# Fitting a minibinder to a GNAT acetyltransferase

How can a small helical protein cover scattered hydrophobic patches while satisfying the charges between them? That is the problem at this site on a GNAT family acetyltransferase from Eubacteriales, where loops bearing aromatic and aliphatic side chains lie among lysines, arginines and acidic residues.

Target sequence: MYRGKGKVMNCVKYSEDYKDGLKFFLNTMYDVMGYRFPPSKKEEDLETVYTKCIQSGGDFLILTNEEEVVGCIGVKVMDLDNGIGEVKRLFVLPSYQGQGYGEMLLTELINLSKEKKLRYLRLCTTHKSNKAIKLYEKVGFYNIEAYKYNPVIEIYMELRII

Starting binder, 92 residues: MDIWDLFKKIPEMTAEEALEEVEEAIIEEIKDNGIEMDEKVKKHLDLGMALVRRYIGIIENNGGKPSKKEFDDFEDSFEDFFFIAILYFKNQ

Modelled complex:
């Protein structure tokens, strides 16, 4: 009897081999959340999510079960001189939630961010993201003052990683 | 013209033209997402317009041209505005 065959979990850096799988995954996550960009912009936004992270000097991680993308997280460098990155798009498919994969993704992103010589990670969110906020607090993120102007953002957090 | 293409043209417009066209575009986007315009949605729209006003002010202070970073930061902030609007209002 093969018990572990259906789950071969890997957290890896984005590469072009994952492009279509990640786009499908992001579409799925946006549909689950009721999120929709204008039609003419939706595909460009999906590409921009990970390319902006990489182009800034950050990176983008994906969580796979075999070849299926089931989670992601990215870091965009906000301020290279002060070593500040911003956490972007921490997503895990609903059927994989509650199993520690969000924490795994965040922990791997922290390690990658240290390798890139970032000193701080920041994020912003809203009160609708209660589960994510609890995860951020568990990992050691603390509340900070707003670091950018956006009146719809309710919560700003930071983690010192070096 | 979609709103993201409109953002690229803001430096070529007067402030009044930009604000009017962006507001119309946001209202159309709200309608296209099936969100009914009520008092809470209107307040959220006003917050989105505050982002646009701030960006216009940055452009004016920089002699009419944003840097790449200034534009990218504005675009990023407006993506958050749409994301939060959808999360709060779409699935009543």

All structures and changes in binding here come from computation, not measurement. Each design is made from, and compared with, the best so far, called the working design.

## Helix 4 and the hydrophobic patches

What does F81->Y do in the binder's fourth helix?

Prediction: The calculation has no clear preference, so F81 stays. Either ring packs against target V152, and the hydroxyl finds no partner. Elsewhere, binder D2 gains a contact with target P38, while binder Y88 loses its hydrogen bond to target E154.

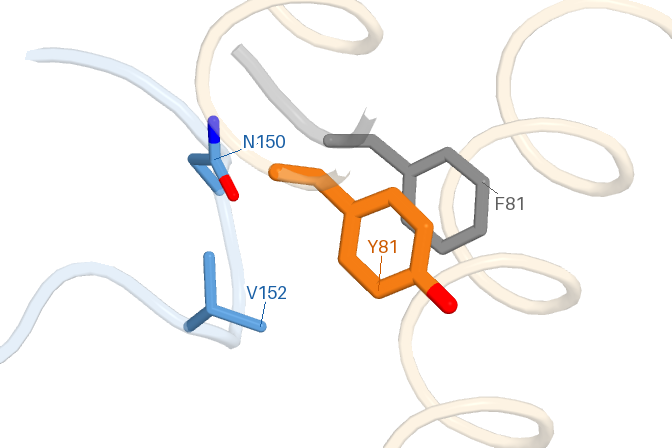
F81->Y near target N150 and V152, with the old side chain gray, the new one orange and target residues blue. In every panel, a dashed line is a polar contact in that particular model; some don't hold up in repeat predictions, and the text doesn't count them.

What about F82->M, one position along?

Prediction: This design is expected to be a stronger binder and becomes the working design. Phenylalanine rests on target F37, whereas methionine lies against target Y35, perhaps because a flexible chain adapts better to this loop. Salt bridges also appear from binder K8 and E75 to target E44 and K41, respectively.

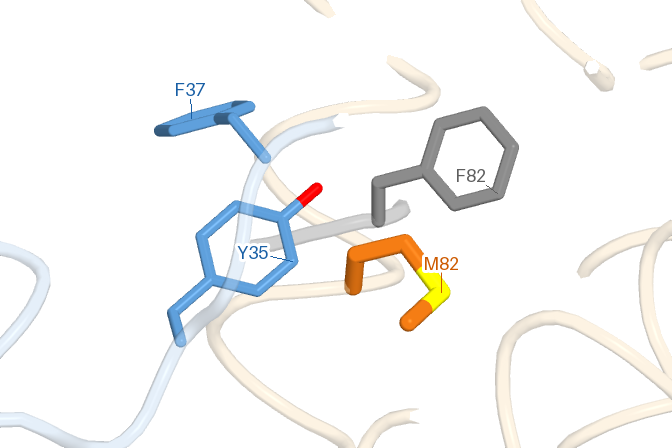
F82->M with target Y35 and F37.

How does I86->L fare?

Prediction: The calculation disfavors it, and I86 stays. Both isomers touch target Y35, but binder K90 loses its hydrogen bond to the backbone of target G34, and binder L87 leaves target K128. Moving the side chain's branch point may disturb the neighboring fit.

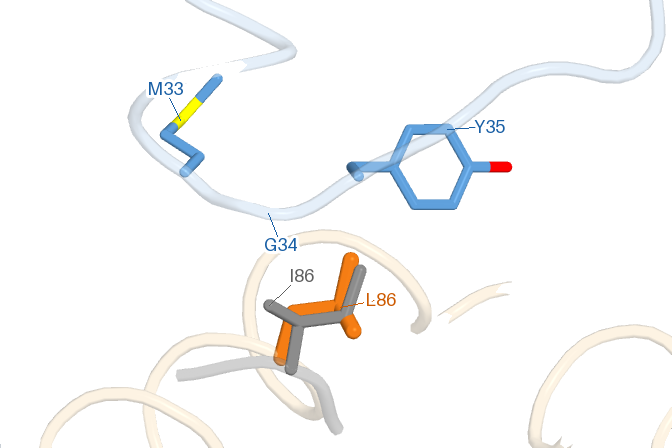
I86->L with target M33, G34 and Y35.

What follows from F81->N?

Prediction: A far weaker binder is expected, and the edit is dropped. Phenylalanine covers target V152, but with asparagine the complex cannot be modelled reliably. Since tyrosine is tolerated, this position probably needs a large nonpolar surface that a small amide cannot supply.

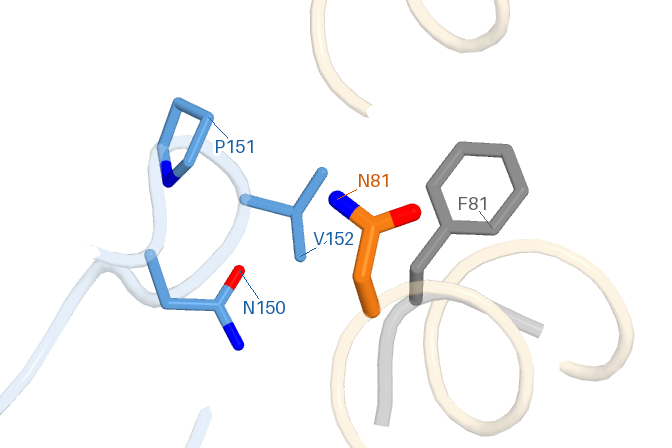
F81->N with target N150, P151 and V152.

## Charged surfaces and the binder's rim

How does the site respond to D76->E in helix 4?

Prediction: The edit is disfavored by the calculation and set aside. Aspartate forms salt bridges with target K52 and K88. Glutamate keeps the latter, trades K52 for target K76 and approaches target E86. Its extra reach may expose it to repulsion from that like charge.

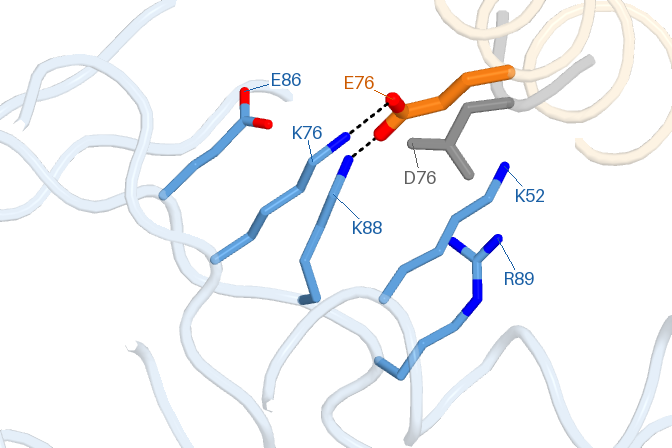
D76->E among target K52, K76, E86, K88 and R89.

What happens with W4->I in helix 1?

Prediction: The design is expected to be a weaker binder, so W4 remains. Tryptophan packs against target P38 and K41, while isoleucine touches P38 and target D45. Nearby contacts rearrange, and binder K8 loses its salt bridge to target E44. The broad indole probably covers proline and lysine's hydrocarbon chain better.

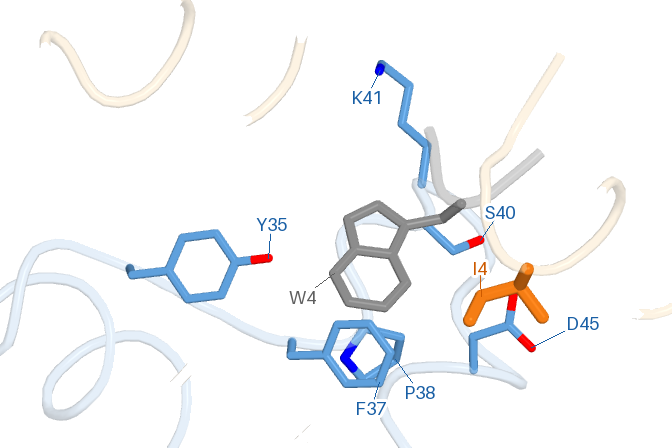
W4->I with target F37, P38, K41 and D45.

What is the effect of Y88->K, near the end of helix 4?

Prediction: The calculation favors this design, which becomes the working design. Tyrosine packs against target T126 and K128 and hydrogen-bonds to target E154. Lysine gives up the packing but forms a salt bridge with E154, suggesting that opposite charge is worth more here than a ring.

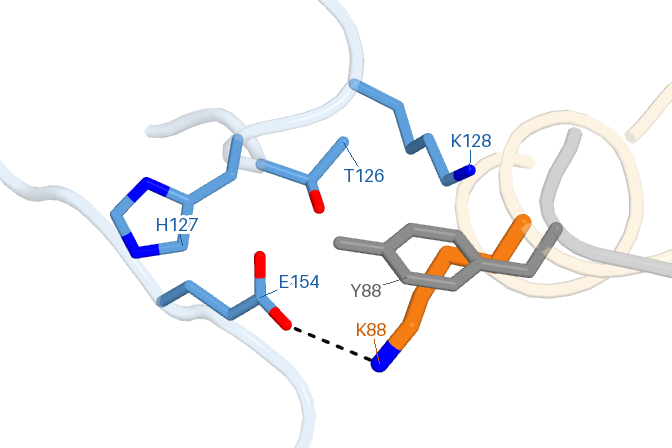
Y88->K with target T126, K128 and E154.

Where does R54->H in helix 3 lead?

Prediction: A stronger binder is expected, and H54 is carried forward. Both residues lie against target Y149. Binder L87 regains target K128, while binder L51 loses target Y149 and P151. A compact ring may suit the tyrosine, though the contacts do not clearly explain the gain.

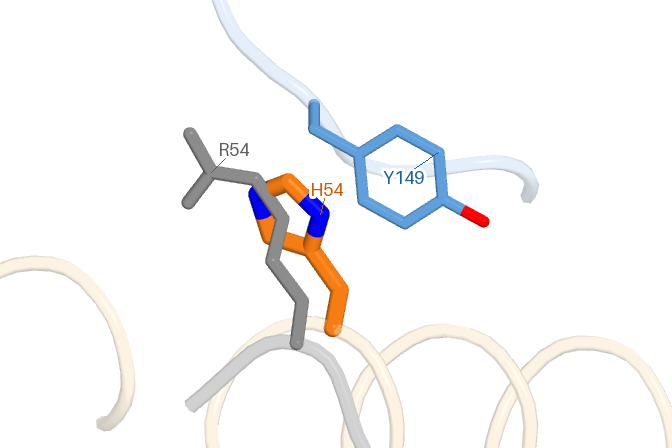
R54->H beside target Y149.

## The middle of helix 4

What comes of M82->L + F83->Y?

Prediction: The pair is strongly disfavored and is discarded. Leucine at 82 still touches target Y35. At 83, however, phenylalanine contacts target Y30, M33, Y35 and R89, and tyrosine retains only M33. The hydroxyl may fit this pocket poorly, but the two edits' effects cannot be separated.

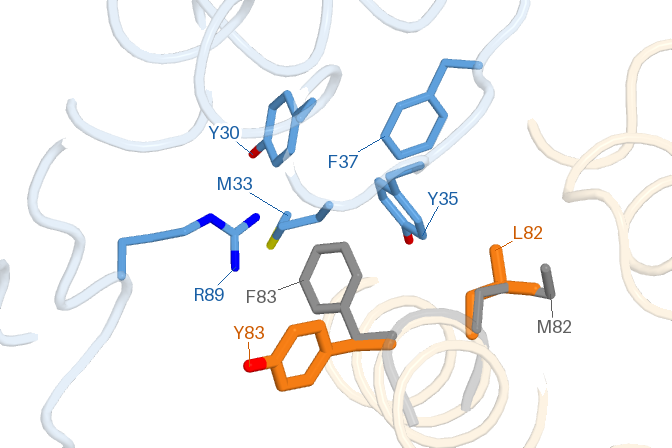
M82->L + F83->Y with target Y30, M33, Y35 and R89.

What does the calculation make of I35->F + D80->E?

Prediction: Binding is expected to stay about the same, and neither edit is kept. Binder position 35, in a loop, has no consistent target contact with either residue. At 80, glutamate keeps aspartate's salt bridge to target K148, adds one to target K88 and hydrogen-bonds to target N150. It also nears target E86, whose negative charge may offset those gains.

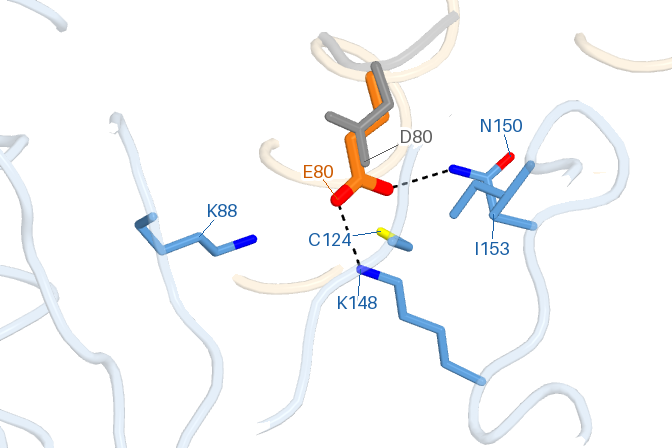
D80->E with target K88, K148 and N150.

How does F81->Y behave in the current working design?

Prediction: Again the calculation is indifferent, and F81 stays. Both rings contact target V152 and nothing else shifts, so the hydroxyl seems to be merely tolerated.

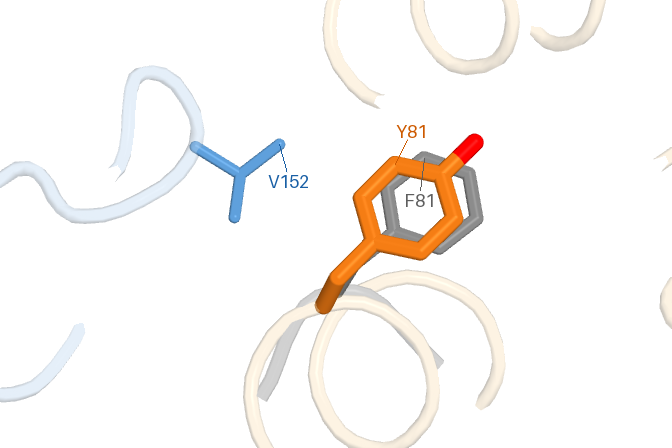
F81->Y beside target V152.

What results from D80->E + L87->I?

Prediction: This design is expected to be a stronger binder, and both edits enter the working design. Binder E80 again adds target K88 and N150 to the K148 salt bridge, while lying near target E86. At 87, isoleucine keeps leucine's contact with target K128 and adds target T126. Binder D72 also gains a backbone hydrogen bond with target K52. Wider polar contacts and closer packing may both help, but neither edit is tested alone.

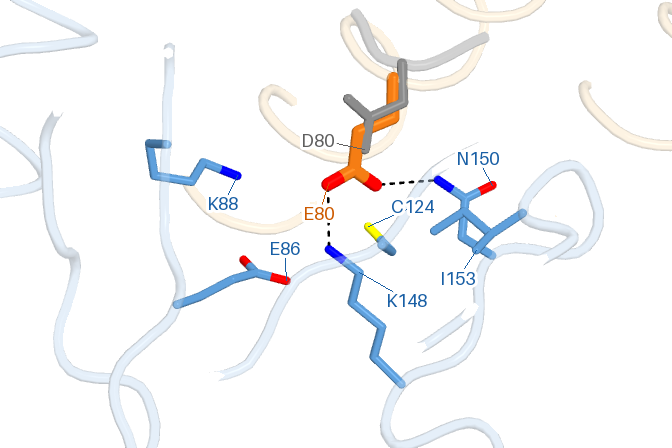
D80->E with target E86, K88, K148 and N150.

## Around the target's Y35 loop

What does D32->F do in helix 2?

Prediction: Little change in binding is expected, so D32 stays. Its salt bridge to target R36 gives way to a backbone hydrogen bond with R36 and packing against target R36, F37 and P38. Neighboring binder N33 loses its packing on target Y35 and R36, so gains and losses may cancel.

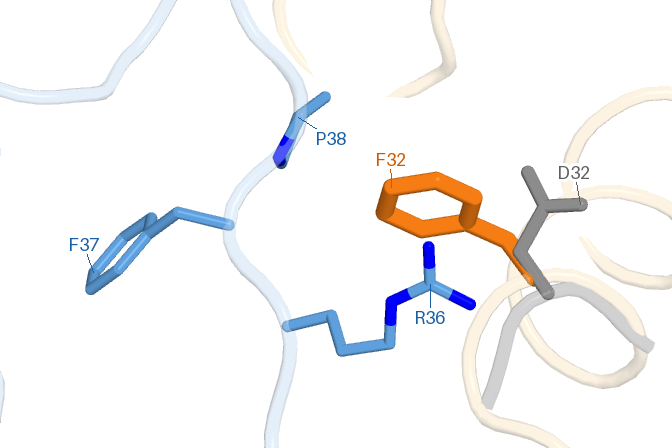
D32->F with target R36, F37 and P38.

How is I86->W received?

Prediction: This design is expected to be a much weaker binder and is not kept. Tryptophan still touches target Y35, but binder F83 loses target R89, binder I87 loses target T126, and binder D32 loses its salt bridge. The bulky ring may displace the helix. Given the leucine result, shape seems to matter here as well as size.

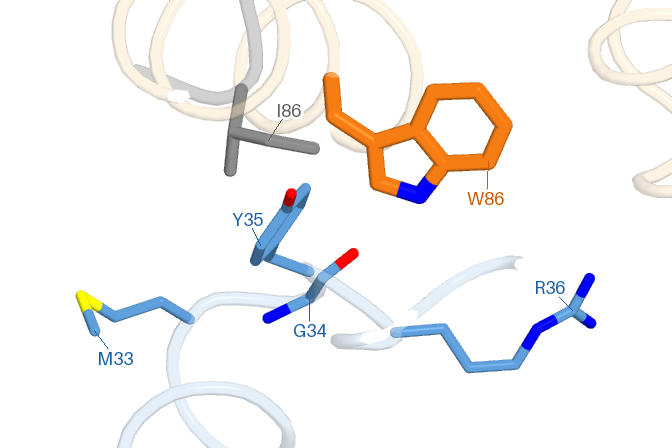
I86->W with target M33, G34, Y35 and R36.

What about E29->Q + H44->Y, in helices 2 and 3?

Prediction: The calculation disfavors the pair, leaving the working design unchanged. Binder E29 only grazes target R36 and P38, whereas glutamine hydrogen-bonds to the R36 backbone and packs against P38. Either ring at 44 touches target V152. The accompanying loss of the salt bridge from binder D32 to target R36 may contribute, but neither edit can be singled out.

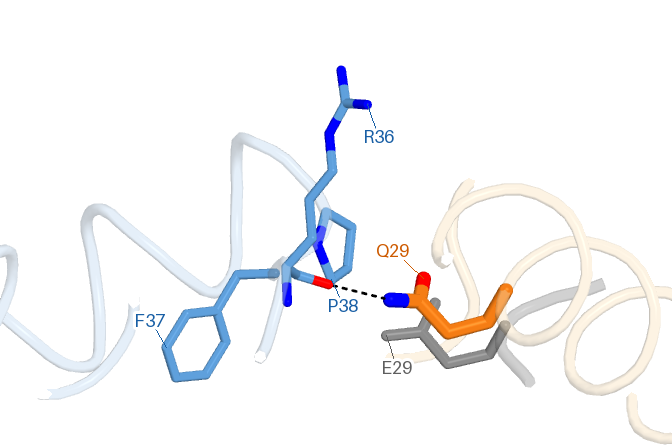
E29->Q with target R36, F37 and P38.

What changes with F83->M?

Prediction: The two designs come out roughly level in the calculation, and F83 is retained. Methionine keeps target Y30, Y35 and R89 but loses target M33, and binder D32 loses its salt bridge. A flexible nonpolar chain can apparently fill most of the ring's role.

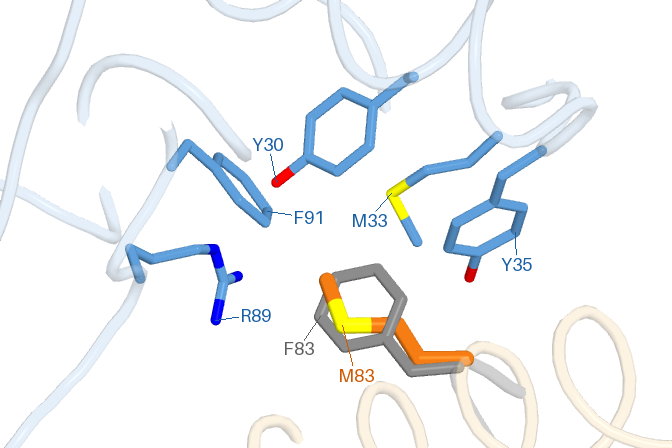
F83->M with target Y30, M33, Y35 and R89.

## What this target wants

The best design carries R54->H + D80->E + F82->M + L87->I + Y88->K. It is expected to be a far stronger binder than the start, and its interface is modelled with confidence.

Final binder: MDIWDLFKKIPEMTAEEALEEVEEAIIEEIKDNGIEMDEKVKKHLDLGMALVRHYIGIIENNGGKPSKKEFDDFEDSFEEFMFIAIIKFKNQ

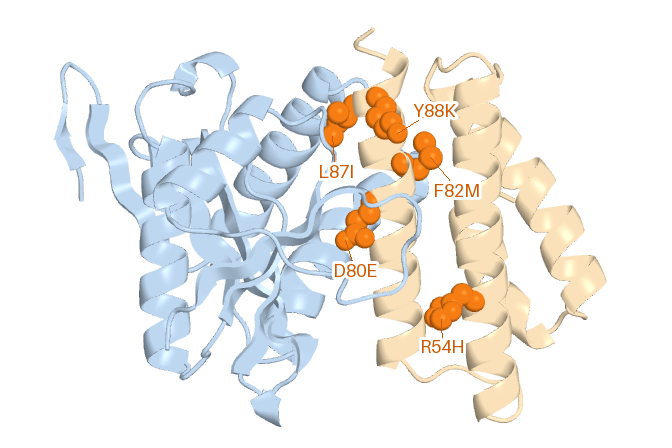
The final complex, with the target pale blue, the binder pale orange and side chains that differ from the start as orange spheres.

The predictions favor a nonpolar face on binder helix 4. They support an aromatic ring at 81 against target V152, methionine at 82 and isoleucine at 86 against target Y35, and phenylalanine or methionine at 83 beside target Y30, Y35 and R89. Binder I84, never edited, packs against target T126, V152 and I153.

Around that face, they favor well-placed charges: aspartate at binder 76 for the target's lysines, and lysine at binder 88 for target E154. Binder E80 and I87 are supported only as a pair. At the rim, the preferred residues are binder W4 over target P38 and K41, and binder H54 against target Y149.

The predictions argue against asparagine at binder 81, leucine or tryptophan at 86, glutamate at 76 and isoleucine at 4, as well as the pairs M82->L + F83->Y and E29->Q + H44->Y. An added contact is not enough in itself, so judge each side chain also by what its neighbors lose.